Minibinder variants against a bacterial DUF1795 domain-containing protein

Target sequence: MYQMNEGTLVVPAQWRDESLHVFVLPDETTNLVVNRTPTEPGQTPESVYQKTLEQFSAHLNGYKEVQAWELTLAGAPAQALEYTWRSPEGLMHQVVVMQVRGSLLLTFTITAADALSDAHKAELLAVIATFNAAEPAAAPEGKAGSNA

Starting binder, 93 residues: PSEGEREEEERKRRKRFVRIATLGQLFFQARQELQRRAKAEKVSEEKLREFYRFMDGIKRRVEAGWMDDNINTAEYIAELRAEVHAFKRKLRQ

Structure prediction before any mutation:
Amino acid sequence: MYQMNEGTLVVPAQWRDESLHVFVLPDETTNLVVNRTPTEPGQTPESVYQKTLEQFSAHLNGYKEVQAWELTLAGAPAQALEYTWRSPEGLMHQVVVMQVRGSLLLTFTITAADALSDAHKAELLAVIATFNAAEPAAAPEGKAGSNA
Amino acid sequence: PSEGEREEEERKRRKRFVRIATLGQLFFQARQELQRRAKAEKVSEEKLREFYRFMDGIKRRVEAGWMDDNINTAEYIAELRAEVHAFKRKLRQ
């Protein structure tokens, strides 16, 4: 059962969830976006992170890394990246927290216009840290047992 | 500038930031998904060039959508996603 603020609906299990979740802070310029992207079979988390960095530098105008670090999210490793780039609206300041879970890349992206205050960054990172995975990192269930 | 004009411009700016965040994520999601499919299908060099051209087109439409205060963002996302899915099927041919 898929739950939203307005209620629930039954989505067939074989349908792929391409929802993009957007949360806007009470301030006028800061938001959190949660997104899902399928990964390649056999692709390592490091390879996914490096590909993401390449896409940012290639496609974001004036991309500039501020810092990068590792963290634990929902009991598993995750990678964080803080960066700025120049949009038509002005300077964008973003922090993305990325985690590969099975065949899926989860991204939690904080976006602020001009500058992201340390207070808002800490607040939104704390919200991201509350993420609790519906399932642990996948193990080959059934297939491993029947073929081992 | 009047207080109403300032409030309206600020509301437009807030909506633009949401569009930038959401359409930007759509672009990166689409690019990664199609690149995965192209590798899995071992597409020809010709189809790989078509992929890059298609993504350049998507990027331009994403950037145009950022500054278009008149779009319905959900409909715009749905249109772009439909094109991405159609192109994904094309990569199998």
């Amino acid at each position: 059962m898929y739950q939203m603020n307005e209620g629930t609906l039954v989505v067939p299990a074989q349908w792929r969830d391409e929802s993009l979740h957007v949360f806007v802070l009470p301030d006028e310029t800061t938001n959190l976006v949660v997104n899902r992207t399928p990964t390649e079979p056999g692709q390592t988390p490091e390879s996914v992170y490096q590909k993401t960095l390449e896409q940012f530098s290639a496609h974001l105008n004036g991309y500039k890394e501020v810092q990068a670090w590792e963290l634990t999210l929902a009991g598993a490793p995750a990678q964080a990246l803080e960066y700025t780039w120049r949009s038509p609206e002005g300077l964008m300041h973003q922090v993305v927290v990325m985690q590969v879970r099975g065949s899926l890349l989860l991204t939690f992206t904080i976006t602020a216009a001009d500058a992201l205050s340390d207070a808002h960054k800490a607040e939104l990172l704390a919200v991201i840290a509350t993420f609790n995975a519906a399932e642990p990192a996948a193990a080959p269930e059934g297939k491993a047992g029947s073929n081992a | 500038p009047s207080e109403g004009e300032r409030e309206e411009e600020e509301r437009k700016r807030r909506k633009r930031f949401v569009r930038i965040a959401t359409l930007g994520q759509l672009f990166f999601q689409a690019r990664q998904e199609l690149q995965r499919r192209a590798k899995a299908e071992k597409v020809s060099e010709e189809k790989l060039r078509e992929f890059y051209r298609f993504m350049d087109g998507i990027k331009r439409r994403v950037e145009a959508g950022w500054m278009d205060d008149n779009i319905n963002t959900a409909e715009y996302i749905a249109e772009l996603r439909a094109e991405v899915h159609a192109f994904k099927r094309k990569l199998r041919q």

The site on the DUF1795 protein spans a face of β-strands rich in valine, threonine and asparagine, and a helix bearing Lys51, Gln55 and His59. Target loops add the acidic residues Glu18, Glu28, Glu40 and Glu89. All structures and binding effects here are computed, and would need experiments to confirm them. Each trial mutates the best design so far, called the incumbent, and is compared with it.

Trial 1. Computed against the starting design, Gln35Trp with Arg81Glu is negative for binding. The pair puts a bulky aromatic ring on binder helix 1 and reverses a charge on helix 3. Neither design can be placed reliably on the target, so contacts cannot explain the loss. The start remains the incumbent.

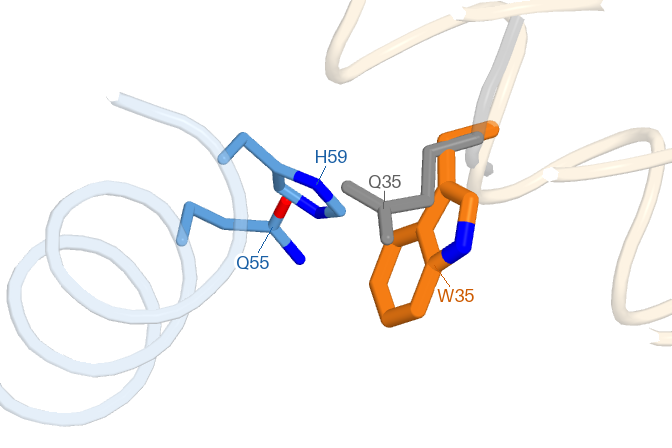
Gln35Trp near target Gln55 and His59, with the old binder laid onto the new pose, the old side chain gray, the new one orange and target residues blue. The close-ups each come from a single predicted structure, whose polar contacts are dashed; the text follows the consensus of the predictions, so the two can differ.

Trial 2. Think of Ile20Asn with Trp66Phe as a predicted downgrade to binding. A hydrophobic side chain on helix 1 turns polar, and an aromatic one on helix 2 shrinks. Losing nonpolar surface may matter, but the pose is uncertain before and after. Both mutations are dropped.

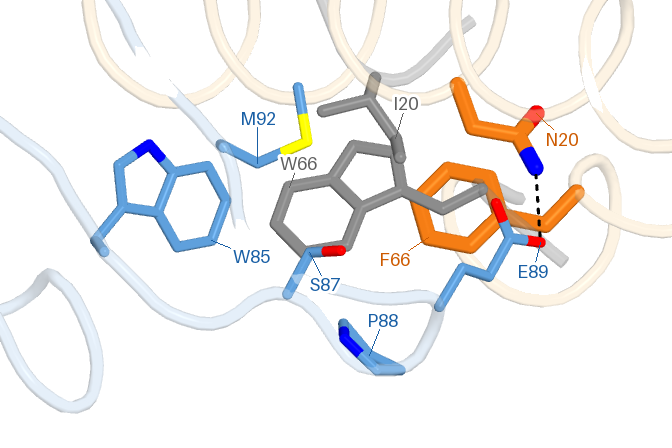
Ile20Asn and Trp66Phe with target Trp85, Pro88, Glu89 and Met92.

Trial 3. For the Ile20Leu and Lys88Leu variant, modelled binding to the target probably deteriorates. Binder position 20 stays hydrophobic but branches differently, while position 88 on helix 3 loses its positive charge. There is again no dependable pose to interpret, and the incumbent stands.

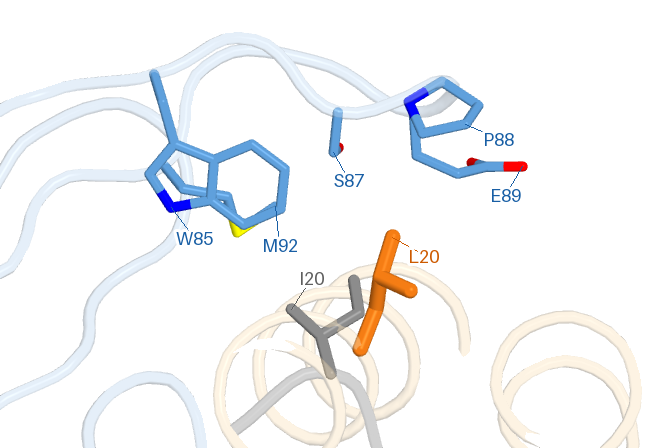
Ile20Leu with target Trp85, Pro88, Glu89 and Met92.

Trial 4. Computed against the incumbent, Arg36Gly is strongly positive for binding. The binder now takes a defined pose, with Gly36 on helix 1 just brushing target Glu40 and Gln43. Glycine usually destabilizes a helix, and arginine might seem a natural partner for glutamate, so the likely inference is steric: a long side chain here keeps the helix from settling against the target loop. Gly36 is carried forward.

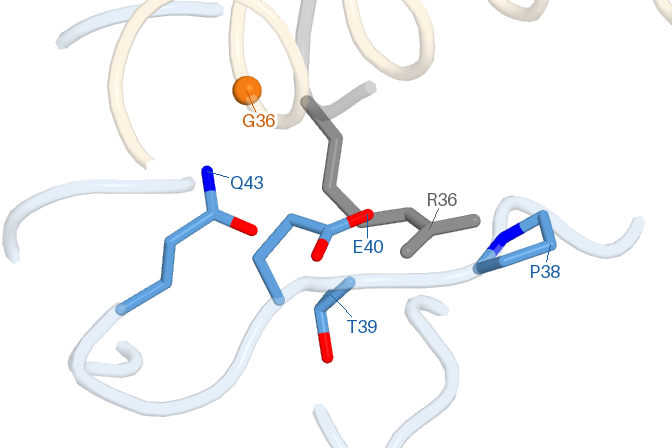
Arg36Gly with target Pro38, Thr39, Glu40 and Gln43.

Trial 5. Think of Arg31Tyr with Lys39Glu as a predicted upgrade to binding. On helix 1, Tyr31 lies against target Gln55 and His59 as the arginine did, though without its hydrogen bond to His59. Lys39 had no stable partner, whereas Glu39 forms a salt bridge with target Lys51. Binder Gln32 and Gln35 lose contact with that lysine, and Thr22 leaves target Val22. The ring, the charge reversal or both could be responsible, and both mutations are kept.

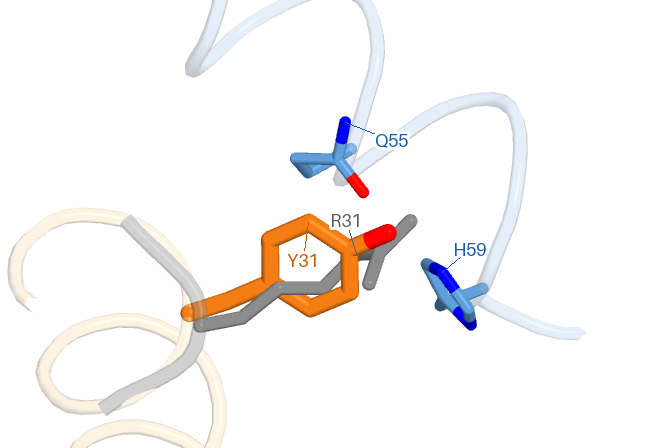
Arg31Tyr with target Gln55 and His59.

Trial 6. For the Phe17Ile and Leu26Phe variant, predicted binding probably improves. On helix 1, Phe17 reached target Thr29, Met92, Thr111, Ala112 and Ala113, while Ile17 meets only Ala113. Phe26 grazes target Leu20 and Asn35, where leucine made no lasting contact. Binder Thr22 regains target Val22 and Gln25 gains a backbone hydrogen bond to target Asn35, while Arg81 and Lys88 lose their links to target Asn35 and Glu40, respectively. Helix 1 may be seating better, though neither mutation can be credited alone. Both join the incumbent.

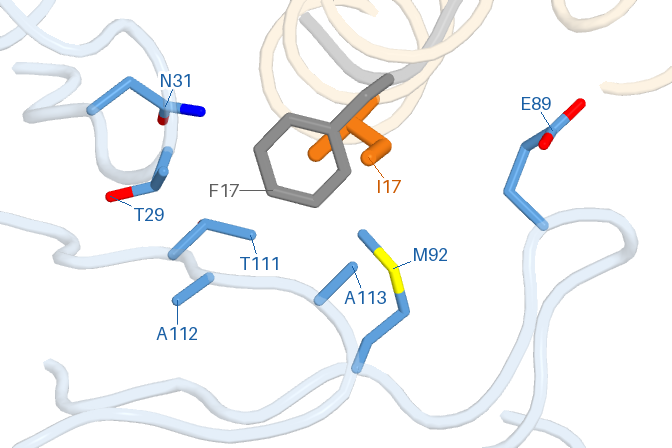
Phe17Ile with target Thr29, Met92, Thr111, Ala112 and Ala113.

Trial 7. Computed against the incumbent, Thr22Val with Tyr31Leu is flat for binding. Valine resembles threonine in shape and covers the same target residues, Leu20 and Val22. Leu31 keeps the tyrosine's contacts with target Gln55 and His59, and binder Gln32 picks up target Thr37 and Gln55. Neither hydroxyl appears essential, and the incumbent is unchanged.

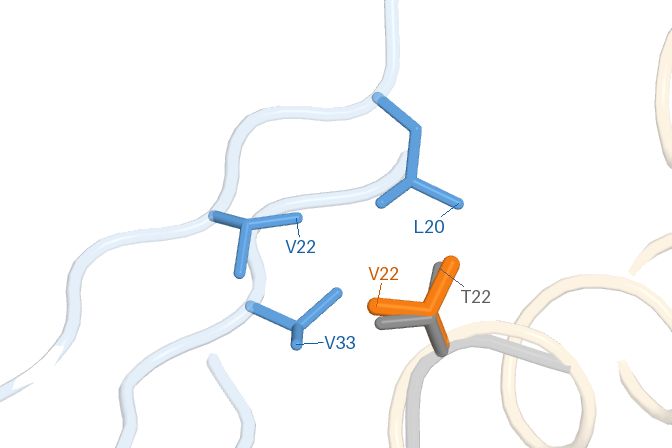
Thr22Val with target Leu20, Val22 and Val33.

Trial 8. Think of Arg13Gly with Tyr31His as a downgrade to modelled binding. Arg13, on helix 1, formed salt bridges with target Glu89 and Asp114 and a hydrogen bond to the Glu89 backbone; glycine hardly reaches Glu89. His31 hydrogen-bonds to target Gln55 but gives up His59. Removing a positive charge from these acidic loops is a plausible cause, although the two mutations are not separated. Neither is kept.

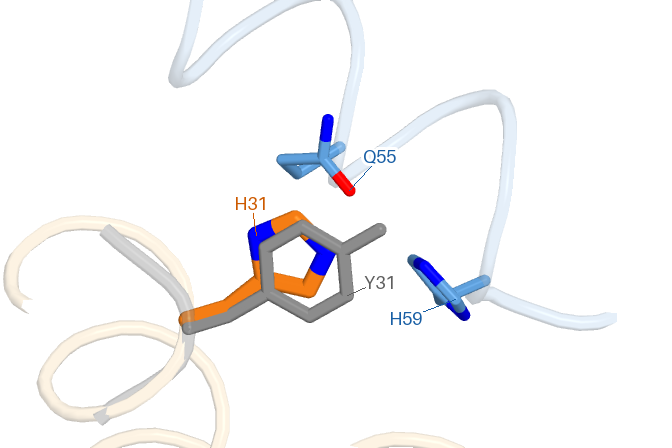
Tyr31His with target Gln55 and His59.

Trial 9. For the Arg37Val variant, predicted binding probably persists unchanged. The valine on helix 1 still rests against target Glu40 but cannot make the arginine's salt bridge. Binder Arg92 pairs with Glu40 instead, which may compensate. The incumbent keeps Arg37.

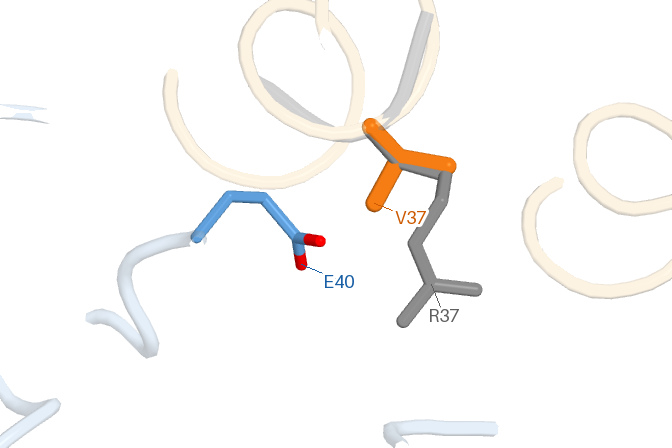
Arg37Val with target Glu40.

Trial 10. Computed against the incumbent, Gln29His is flat for binding. Gln29, on helix 1, lay against target Asn35 and Thr37. Histidine also reaches target Arg36, Leu105 and Thr107, and hydrogen-bonds to both threonines. Meanwhile binder Phe28 loses target His59 and Leu60, and binder Lys59 loses its hydrogen bond to His59. Gains on the strands may be offset by losses along the target helix. Gln29 stays.

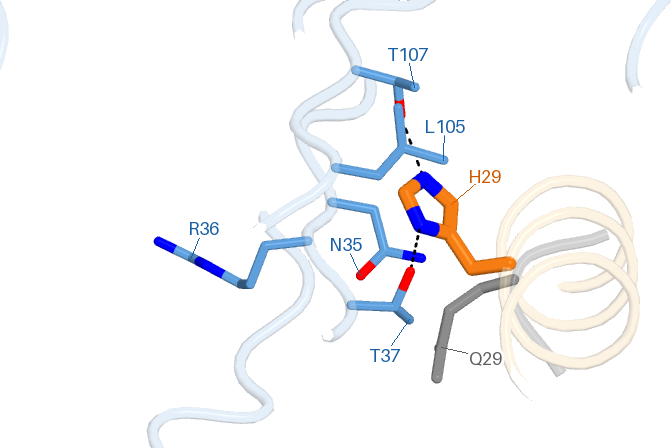
Gln29His with target Asn35, Arg36, Thr37, Leu105 and Thr107.

Trial 11. Think of Val18Ile as a neutral mutation for predicted binding. The slightly larger side chain on helix 1 holds on to target Val24 and loses Asn31, while binder Gln35 gains a hydrogen bond to target Gln55. The extra carbon seems to fit without adding anything useful, and Val18 is retained.

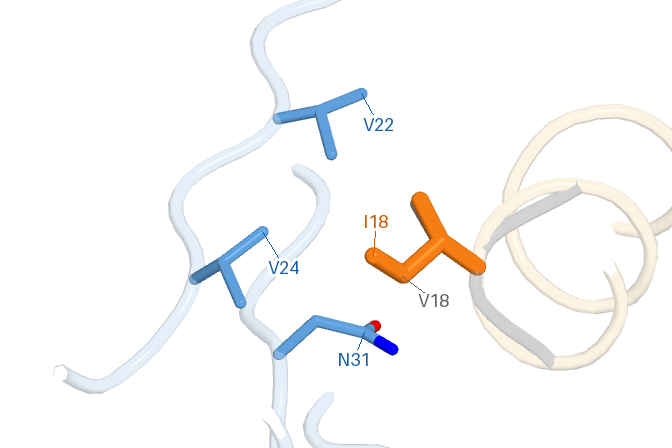
Val18Ile with target Val22, Val24 and Asn31.

Trial 12. For the Glu39Leu variant, binding is expected to stay about the same. The salt bridge with target Lys51 gives way to a glancing contact, and binder Gln35 again hydrogen-bonds to target Gln55. The bridge therefore looks dispensable, which suggests that the gain in trial 5 owes more to removing Lys39 or replacing Arg31. Glu39 stays.

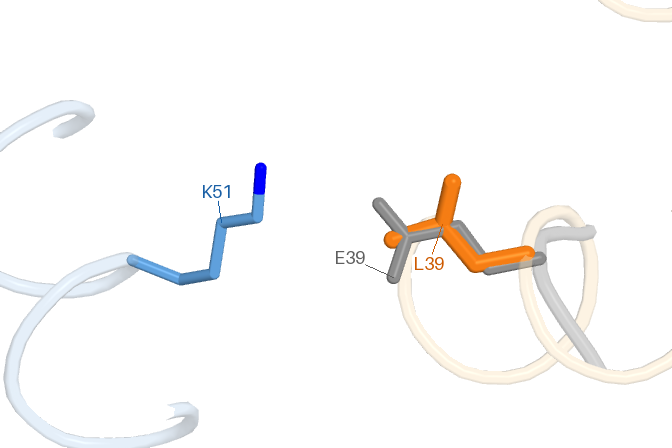
Glu39Leu with target Lys51.

Trial 13. Computed against the incumbent, Gln29Glu with Gly36His is strongly negative for binding. Glu29 hydrogen-bonds to target Asn35, Thr37 and Thr107. His36 presses against target Glu40 and Gln43, which glycine only skimmed, and bonds to the Pro41 backbone. Among other shifts, binder Val18 leaves target Val24, and Gln25 loses its backbone bond to target Asn35 and its packing against Thr109. Renewed bulk at binder position 36 may displace helix 1, in keeping with trial 4, but partly burying the Glu29 charge could also be costly. Both mutations are dropped.

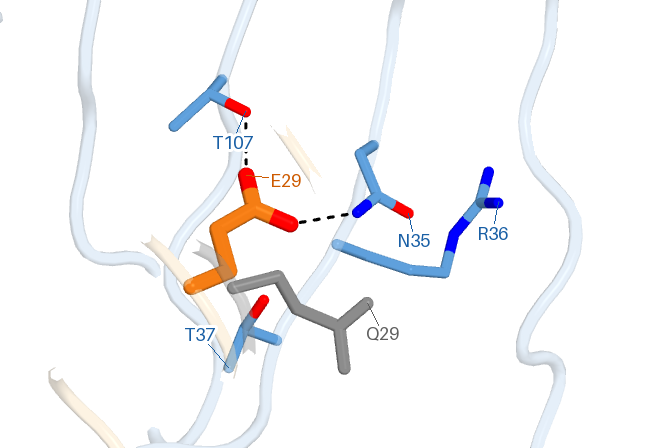
Gln29Glu with target Asn35, Arg36, Thr37 and Thr107.

Trial 14. Think of Arg81Gln with His85Asn as neutral for modelled binding. Both helix 3 positions face target Glu18. Gln81 keeps the contact without the salt bridge, and Asn85 supplies a hydrogen bond as histidine did. Binder Lys88 also gains a salt bridge with target Glu40, while Gln29 loses target Asn35. Uncharged polar groups seem adequate beside Glu18. The incumbent stands.

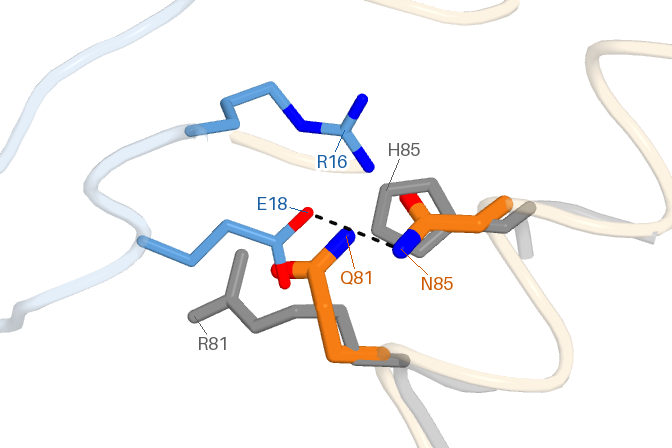
His85Asn and Arg81Gln with target Arg16 and Glu18.

Trial 15. For the Arg37Tyr variant, computed binding probably holds steady. Tyrosine lies against target Glu40 without the salt bridge, and binder Gln35 gains a hydrogen bond to target Gln55. No substitute bridge appears this time, suggesting that this charge pair contributes little. The mutation is not kept.

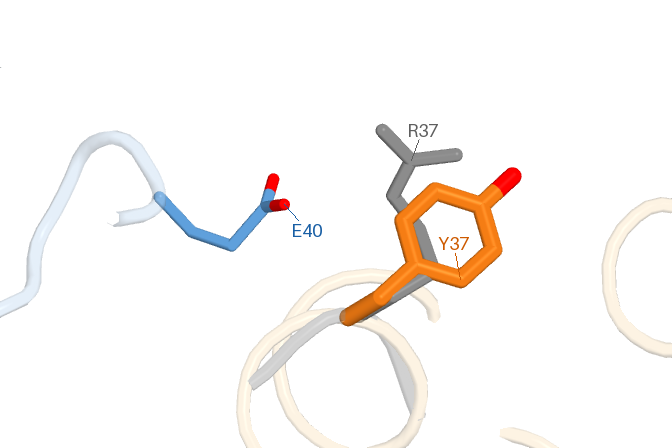
Arg37Tyr with target Glu40.

Trial 16. Computed against the incumbent, Arg37Ala is flat for binding. Alanine gives up the salt bridge and most of the contact with target Glu40, and binder Arg92 steps in as it did with valine. Small, branched, aromatic and charged side chains all fare alike here, so the position appears permissive. Arg37 remains.

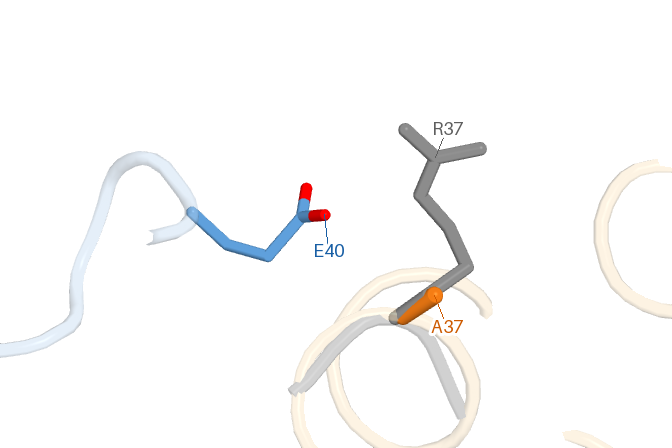
Arg37Ala with target Glu40.

Trial 17. Think of Gln32Ser with Gln35Glu as a neutral pair for predicted binding. Shortening residue 32 on helix 1 removes its hydrogen bond to target Thr52 and leaves a faint contact with Thr37. Glu35, like the glutamine, only skirts target Lys51 and Gln55. Neither glutamine seems to carry much of the interface, and the incumbent is unchanged.

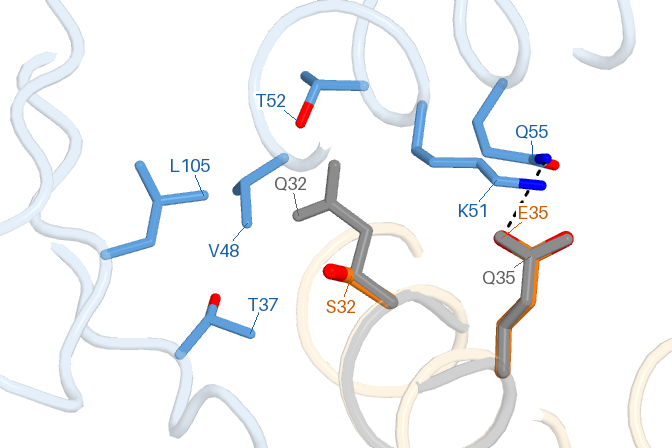
Gln32Ser and Gln35Glu with target Thr37, Lys51, Thr52 and Gln55.

Trial 18. For the Tyr31Leu variant, modelled binding probably persists unchanged. Leucine covers target Gln55 and His59 as tyrosine does, while binder Gln32 gains contact with target Thr37 and a hydrogen bond to Gln55. This isolates one mutation from trial 7 and suggests that packing here does not require an aromatic ring. Tyr31 stays.

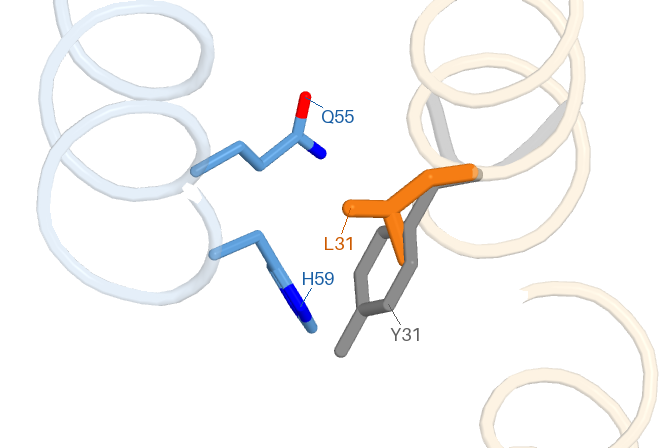
Tyr31Leu with target Gln55 and His59.

The best design overall is the incumbent from trial 6, which carries Phe17Ile, Leu26Phe, Arg31Tyr, Arg36Gly and Lys39Glu. It is predicted to bind far better than the start, with a confidently modelled interface.

Final sequence: PSEGEREEEERKRRKRIVRIATLGQFFFQAYQELQGRAEAEKVSEEKLREFYRFMDGIKRRVEAGWMDDNINTAEYIAELRAEVHAFKRKLRQ

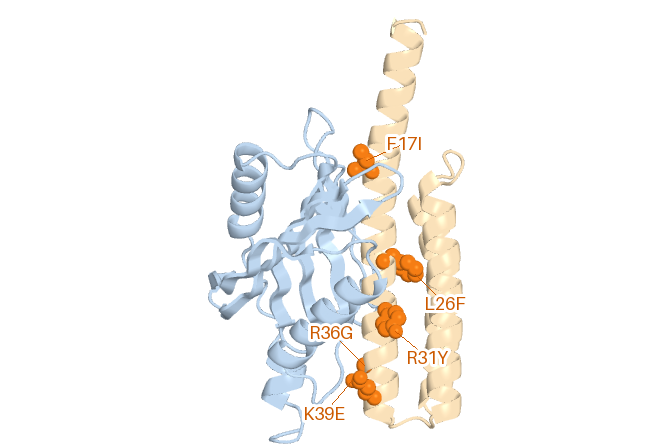
The whole final complex, with the target pale blue, the binder pale orange and the side chains that differ from the start as orange spheres.

The predictions favor a binder that lays helix 1 closely across the target's strands. The clearest preference is for glycine at binder position 36, beside target Glu40 and Gln43. Binder Ile17 and Phe26 are favored as a pair, as are Tyr31 and Glu39, although leucine serves about as well at either 31 or 39. Arginine at binder position 13 suits target Glu89 and Asp114, and hydrophobic Ile20 and Trp66 suit the patch around target Trp85, but the evidence for these three comes from paired mutations. Small, branched side chains fit at binder positions 18 and 22. Binder Ala21, Gln25, Phe27 and Phe28 also line the modelled interface, with no alternatives tested.

The predictions leave considerable freedom at binder position 37 and tolerate the polar replacements tried at 32 and 35 in trial 17, and at 81 and 85 in trial 14. They argue against bulk at position 36 and, less certainly, against a negative charge at 29 or the loss of Arg13. Additional hydrogen bonds bring no predicted benefit when helix 1 gives up existing packing to make them.